A nanobody against a YlxP-like protein

The starting design is a 115-residue nanobody that sits across strands and a neighbouring helical stretch of its target, a YlxP-like protein from Planctomycetota. All structures and outcomes here come from computation, and none from measurement.

Target sequence: MATTLGLLHLEFRIAGASSLKDKRRSVKSFKDRLAARRNVSVAEVEAQDDHRRAVVAVAMVGSDRRYVEGALQQIVNEAVAYRDMVLVEHELEWL

Starting nanobody: QLQLVESGGGLVQAGGSMRLSCAASRNEGLPVMGWHRQAPGKQRELVAKIYIDYTYYADSVKGRFTISRDNTKNTVYLQMNSLKVEDTAVYYCAAMHKYSSDDYWGQGTQVTVSS

Modelled complex:
């Protein structure tokens, strides 16, 4: 049995110069949407005190690398389409 | 410093096509570029954006507009097909730098679609 663990980092810029309150609302909304719809663990992992940027990590475990990769790539598509934050970088790692 | 210069706008008949271009004066660190538009009396809205080879389109333009990017020329394009009178607006090129908090905007180009 092979365990596949994918780790996706998503870096966002927050549209306009907004408060930390507005940023946290936008980040929480994105995280909650992923957690509700996907079998993933998701957390904000950097820049928690910077209202202009956010780094969100998404982890997925599975037994089929192609499936996990496809699911994480769909999450990148969702991040690109997300209106409250602008995706400016992503990185997918296999652990 | 960073300047975005739009070109290609003008008058076109409904059903026609038009291609907008936006040249960036520098090629450093612009992971996201895109197009917004503002019709008279309306708020500016995102039309399309491109991140690497990922694209996003507003529902009102899906299937009719195509965004593309030539990194060797620091230029983003918006191909607009099957134009409708409702597409009449000033179209603005926009870019976001990876490390800067500033959004960068062009001066806009008028697109007018006549019936």
């Amino acid at each position: 049995m092979a365990t596949t663990l994918g780790l996706l980092h998503l870096e966002f810029r927050i549209a306009g110069a907004s408060s930390l309150k507005d940023k946290r609302r936008s980040v929480k909304s994105f995280k909650d949407r992923l957690a509700a719809r996907r079998n993933v663990s998701v957390a904000e992992v950097e820049a928690q005190d910077d209202h202009r940027r956010a780094v969100v990590a998404v982890a997925m475990v599975g037994s089929d690398r192609r499936y996990v990769e496809g699911a994480l790539q769909q999450i990148v598509n969702e991040a690109v389409a997300y209106r409250d934050m602008v995706l400016v970088e992503h990185e997918l790692e296999w652990l | 410093q960073l300047q975005l210069v739009e070109s290609g706008g003008g008058l076109v008949q409904a059903g026609g096509s038009m291609r907008l271009s936006c040249a960036a004066s520098r090629n450093e660190g612009l992971p996201v570029m895109g197009w917004h538009r503002q019709a008279p009396g309306k708020q500016r809205e995102l039309v399309a954006k491109i991140y690497i080879d990922y694209t996003y389109y507003a529902d009102s333009v899906k299937g009719r507009f195509t965004i593309s990017r030539d990194n060797t020329k620091n230029t983003v394009y918006l191909q607009m097909n099957s134009l409708k009178v409702e597409d009449t607006a000033v179209y603005y090129c926009a870019a976001m730098h990876k490390y800067s908090s500033d959004d960068y905007w062009g001066q806009g180009t008028q697109v007018t679609v006549s019936s």

Numbering runs sequentially along each chain and follows no antibody scheme. In the binder's CDR1, P31 and V32 rest against target V88, and V32 also meets V86. In CDR2, Y51 lies between target V80 and the L87 to H90 strand, while binder K49, Y54 and Y56 face the helix. In CDR3, M96 and K98 reach target R13 and nearby strand residues, and K98 forms a salt bridge with target E89. This design is the running best until a variant surpasses it.

Trial 1 makes the binder substitution Y54→D. The tyrosine hydrogen bonds to target Q73 and touches V76, N77, V80 and H90. The predicted effect is strongly negative, and the variant cannot be placed reliably. A short, charged side chain probably makes a poor cover for the two valines.

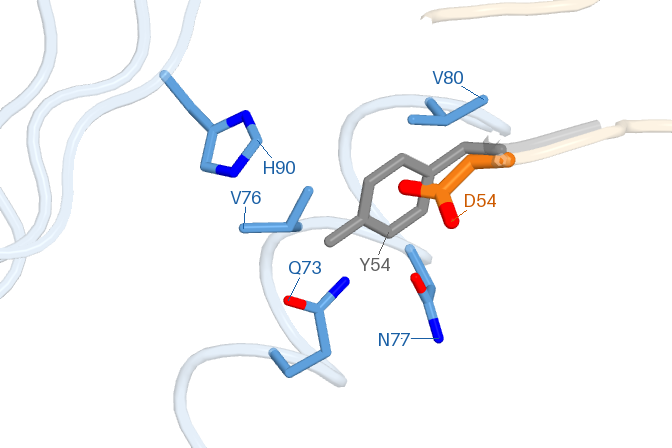
Y54→D, with the old side chain gray, the new one orange, and target Q73, V76, N77, V80 and H90 blue. Dashes in these pictures mark polar contacts in a single prediction; the description keeps to bonds found in a majority of the models.

Trial 2 tests Y51→L. This tyrosine lies against target V80 and L87 through H90, hydrogen bonding to both the backbone and the side chain of H90. The modelled interface deteriorates sharply, leaving no dependable pose. Leucine is hydrophobic but lacks the flat ring and hydroxyl, so hydrophobicity alone seems insufficient.

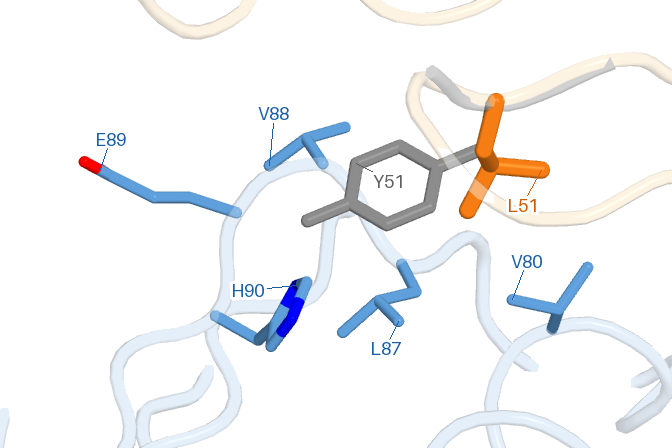
Y51→L, laid onto the earlier pose, with target V80 and L87 through H90.

Trial 3 pairs Y51→R, at the contact with target H90, with S100→G, where the serine grazes target R13. The result is a large predicted loss, with no trustworthy placement. Arginine may fit the tyrosine's site poorly, although the glycine's share cannot be separated.

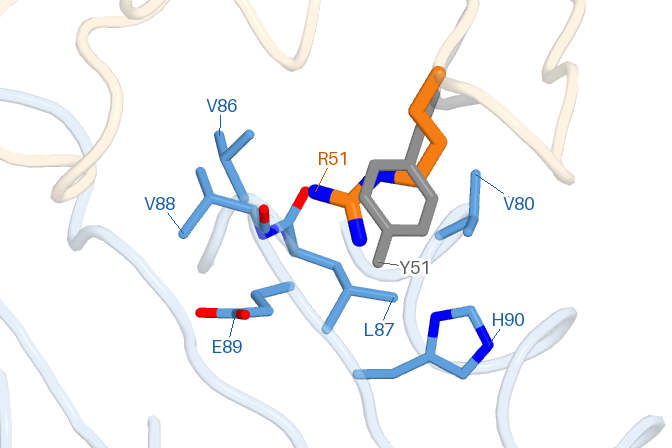
Y51→R, laid onto the earlier pose, with target V80 and V86 through H90.

Trial 4 makes S101→F in CDR3, where the serine touches target R52. The modelled interface is about as good as before, so the starting design remains the running best. The ring reaches target R13, R52 and R53, showing that extra contact need not bring a predicted gain.

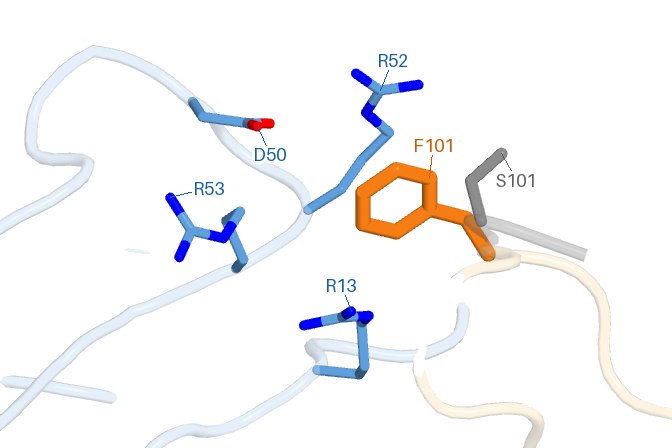
S101→F beside target R13, D50, R52 and R53.

Trial 5 tests S100→D, at the serine that brushes target R13. The predicted effect is neutral, and the substitution is not kept. The backbone of D100 hydrogen bonds to R13, but binder K98 loses its backbone bond to that residue and binder Y54 loses its bond to target Q73. These changes may cancel.

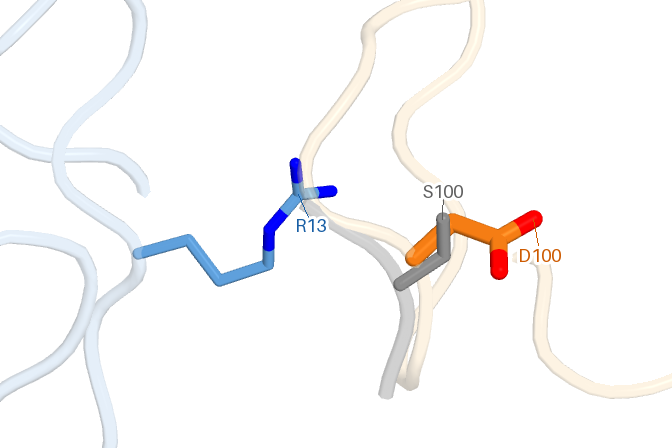
S100→D beside target R13.

Trial 6 makes M96→L, replacing a methionine that lies against target R13, V86 and V88. This is predicted to be harmless, though it is not carried forward. Leucine touches R13 and V86 but not V88, and binder S100 gains a backbone hydrogen bond to R13. One medium-sized hydrophobic residue apparently stands in for another.

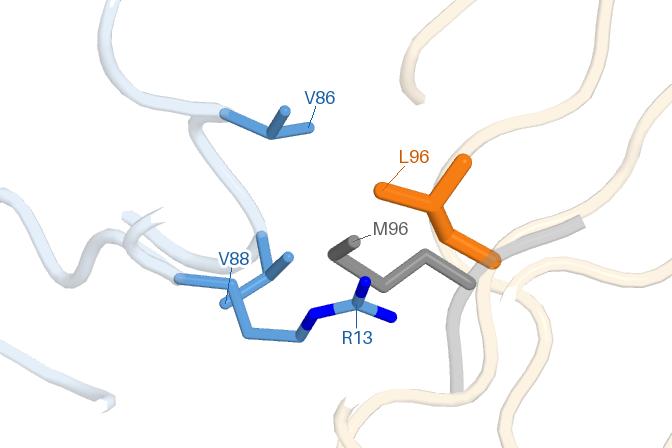
M96→L with target R13, V86 and V88.

Trial 7 tests H97→L, at a histidine that only skims target R13. The modelled interaction is essentially unchanged, and the running best stands. Leucine is just as marginal, suggesting that this side chain contributes little to the interface.

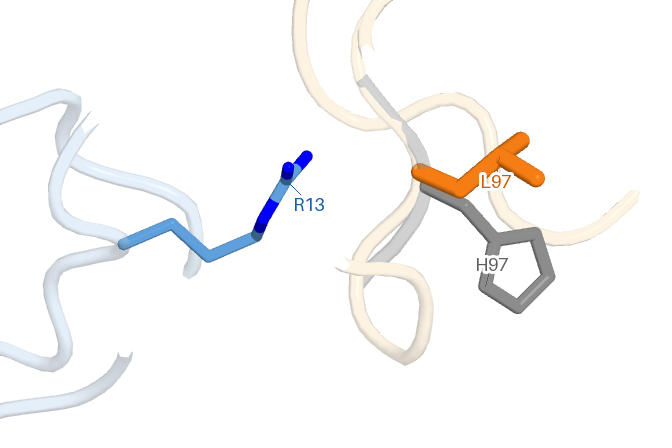
H97→L near target R13.

Trial 8 combines Y51→P and S100→F, replacing the tyrosine along target L87 to H90 and the serine near target R13. The predicted effect is severely negative, and no convincing pose emerges. Proline removes the ring and hydroxyl and may distort the binder's backbone, but neither substitution is tested alone.

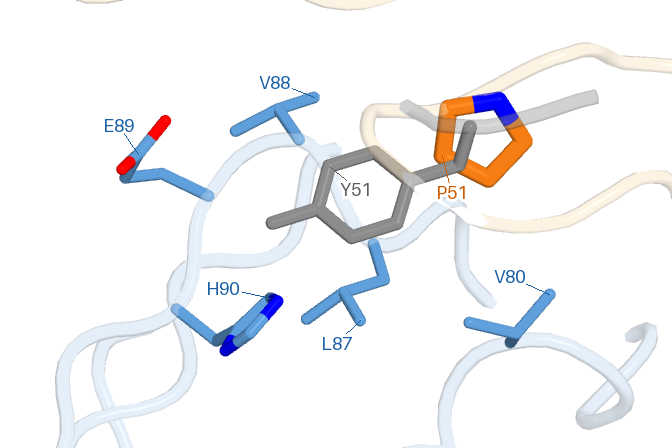
Y51→P with target V80 and L87 through H90.

Trial 9 joins M96→L to S100→E. The methionine touches target R13, V86 and V88, and the serine just reaches R13. There is no appreciable predicted gain or loss, so neither is kept. Leucine retains the methionine's partners, and E100 bonds to R13 through its backbone. As with aspartate, an acid near this arginine yields no modelled salt bridge.

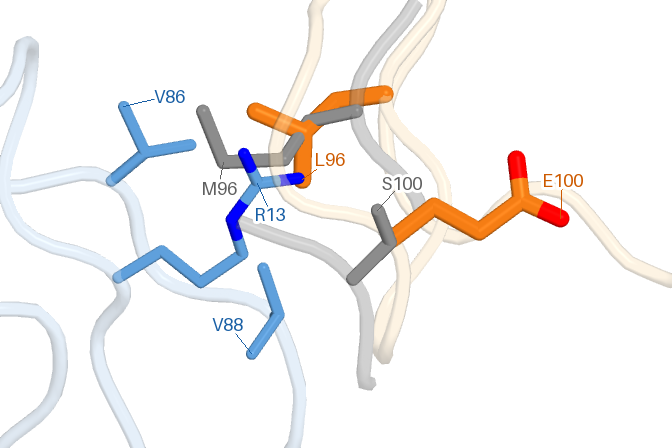
M96→L and S100→E with target R13, V86 and V88.

Trial 10 makes Y51→E and Y99→F. The first tyrosine bonds to target H90, while the second lightly touches target R13. The modelled interface deteriorates greatly, and the binder's position becomes uncertain. A charge beside target V80, L87 and the acidic E89 is a plausible cause, though Y99→F may contribute.

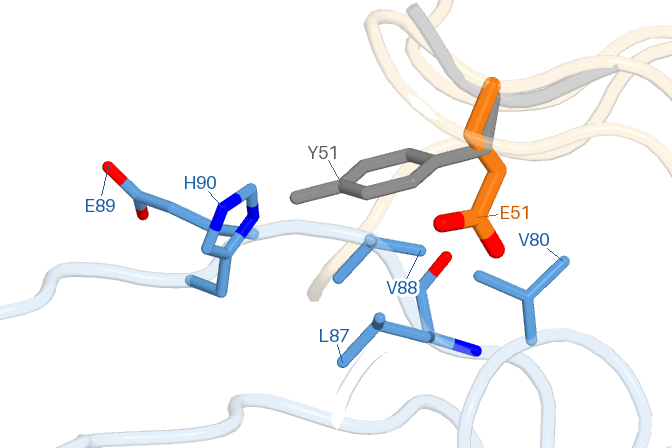
Y51→E, laid onto the earlier pose, with target V80 and L87 through H90.

Trial 11 tests Y54→S, at the tyrosine that bonds to target Q73 and covers V76, N77, V80 and H90. The modelled interaction gets weaker. Serine hydrogen bonds to N77 and still touches V80, but gives up the other partners. Together with the aspartate result, this suggests that the ring's broad coverage matters.

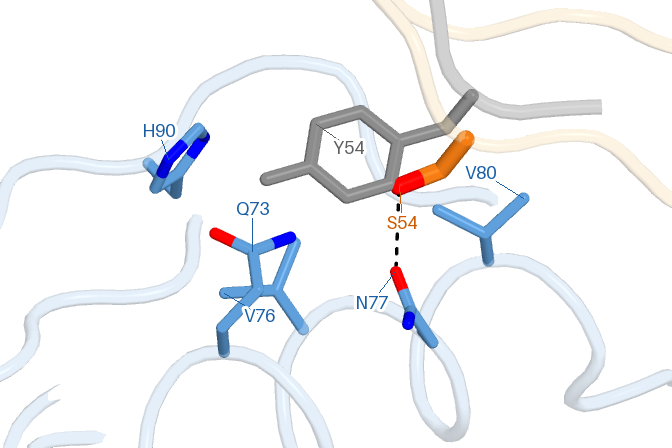
Y54→S with target Q73, V76, N77, V80 and H90.

Trial 12 makes Y51→I, replacing the ring between target V80 and the L87 to H90 strand. It is predicted to be very harmful, with no reliable pose to inspect. Like leucine, isoleucine presumably cannot reproduce the tyrosine's shape or its hydrogen bonding.

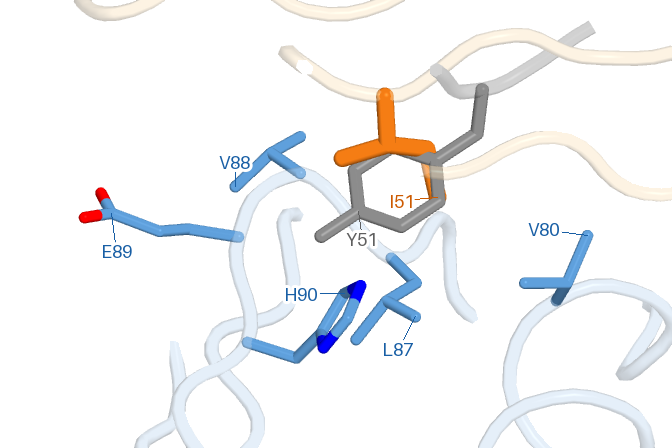
Y51→I with target V80 and L87 through H90.

Trial 13 tests D103→P, at a CDR3 aspartate with no persistent target contact. The modelled interface improves, and this variant becomes the running best. Proline only grazes target A15. Elsewhere, binder S101 gains a hydrogen bond to the backbone of target R52, and binder M96 loses contact with target R13. The contacts hardly explain the gain, which may come from removing a charge or reshaping the loop.

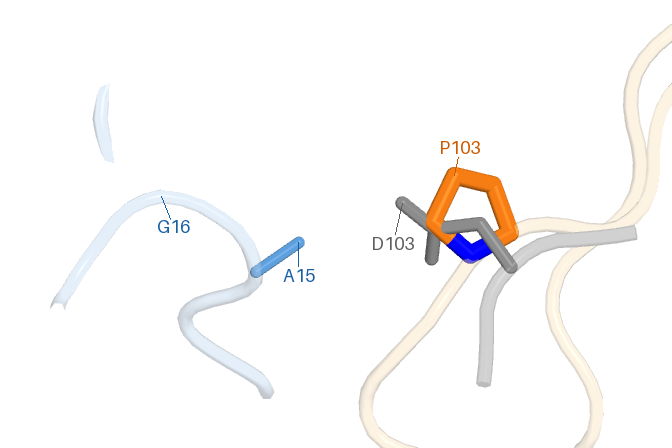
D103→P near target A15 and G16.

Trial 14 adds I52→Q and P103→Y to that design. The isoleucine brushes target H90, and the proline brushes target A15. The predicted effect is positive, and both substitutions enter the running best. Q52 stays peripheral, whereas Y103 settles against target A15 and V86, and binder M96 regains its contact with target R13. The ring's cover of this nonpolar patch is the likelier cause, but no variant isolates it.

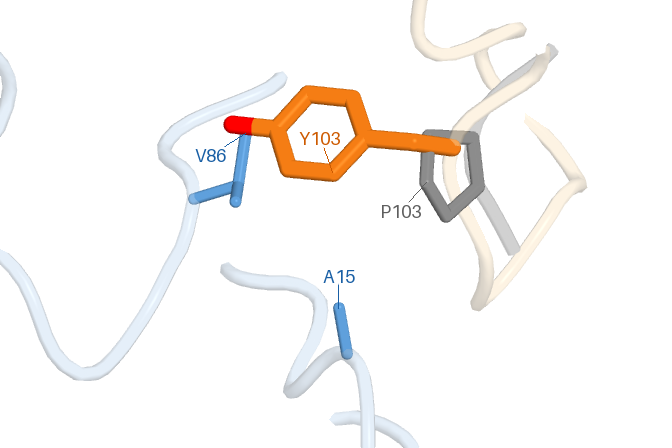
P103→Y with target A15 and V86.

Trial 15 combines Y51→V, at the tyrosine bonded to target H90, with D102→V, at an aspartate that skims target A15 and G16. A large predicted loss follows, with no credible pose, and both are discarded. Valine is probably too small to span the tyrosine's site, although the effect of D102→V alone is unknown.

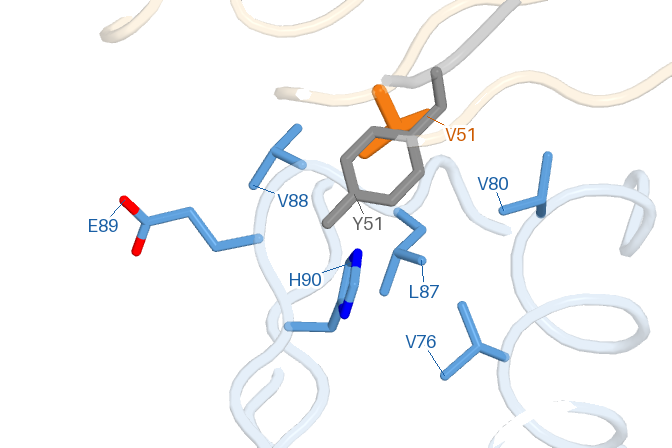
Y51→V with target V76, V80 and L87 through H90.

Trial 16 makes M96→F, where the methionine now touches target R13 and V86. The modelled interaction gets stronger, giving a new running best. Phenylalanine keeps those partners and adds target V88. Binder K98 also meets V88 but loses its salt bridge to target E89, and binder S101 no longer rests against target R52. Since leucine made little difference in the starting design, the benefit may come from a broader, flatter side chain over the valines.

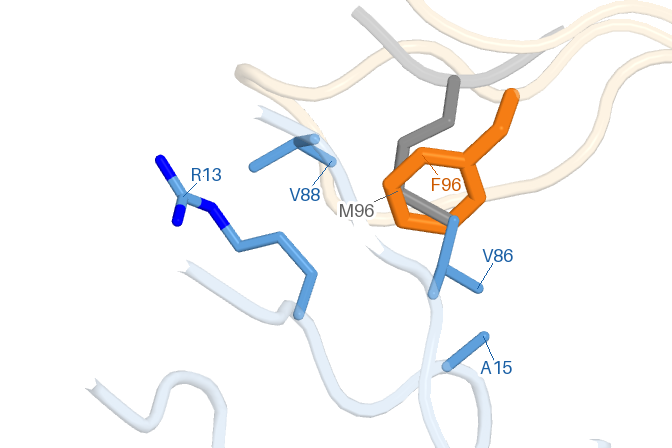
M96→F with target R13, A15, V86 and V88.

The overall best is the trial 16 design. It differs from the start by I52→Q, M96→F and D103→Y, which together give a large predicted gain and a confidently modelled interface.

Final nanobody: QLQLVESGGGLVQAGGSMRLSCAASRNEGLPVMGWHRQAPGKQRELVAKIYQDYTYYADSVKGRFTISRDNTKNTVYLQMNSLKVEDTAVYYCAAFHKYSSDYYWGQGTQVTVSS

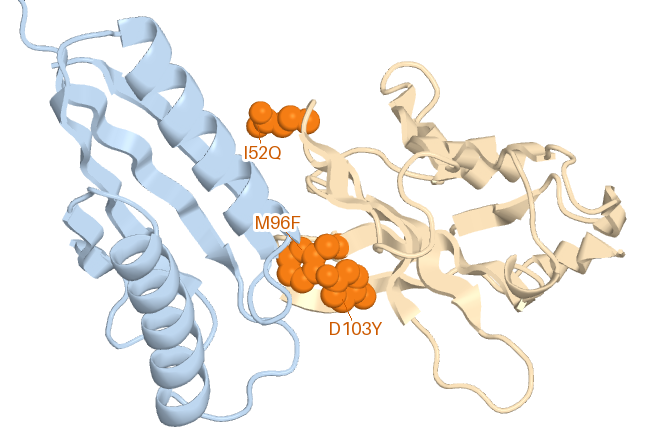
The final complex, with the target pale blue, the binder pale orange, and side chains that differ from the start as orange spheres.

Against this target, the predictions favor aromatic side chains over the nonpolar surface around V80, V86 and V88. Binder position 51 calls for tyrosine, which combines broad contact with hydrogen bonding to target H90; every variant that replaces it is predicted to be far worse, although no other aromatic residue is tested. Position 54 also favors tyrosine, apparently for its coverage of the helix, since the best design lacks its bond to target Q73. In CDR3, the favored design has phenylalanine at 96, over target R13, V86 and V88, and tyrosine at 103, against target A15 and V86, though the evidence for that tyrosine is shared with Q52. Binder P31, V32, K49, Y56 and K98 complete the interface but are never varied.

The predictions argue against aliphatic or charged residues at 51, small polar or acidic residues at 54, and aspartate at 103. They show little to gain from the substitutions tried at 97, 100 and 101, including acids at 100 near target R13.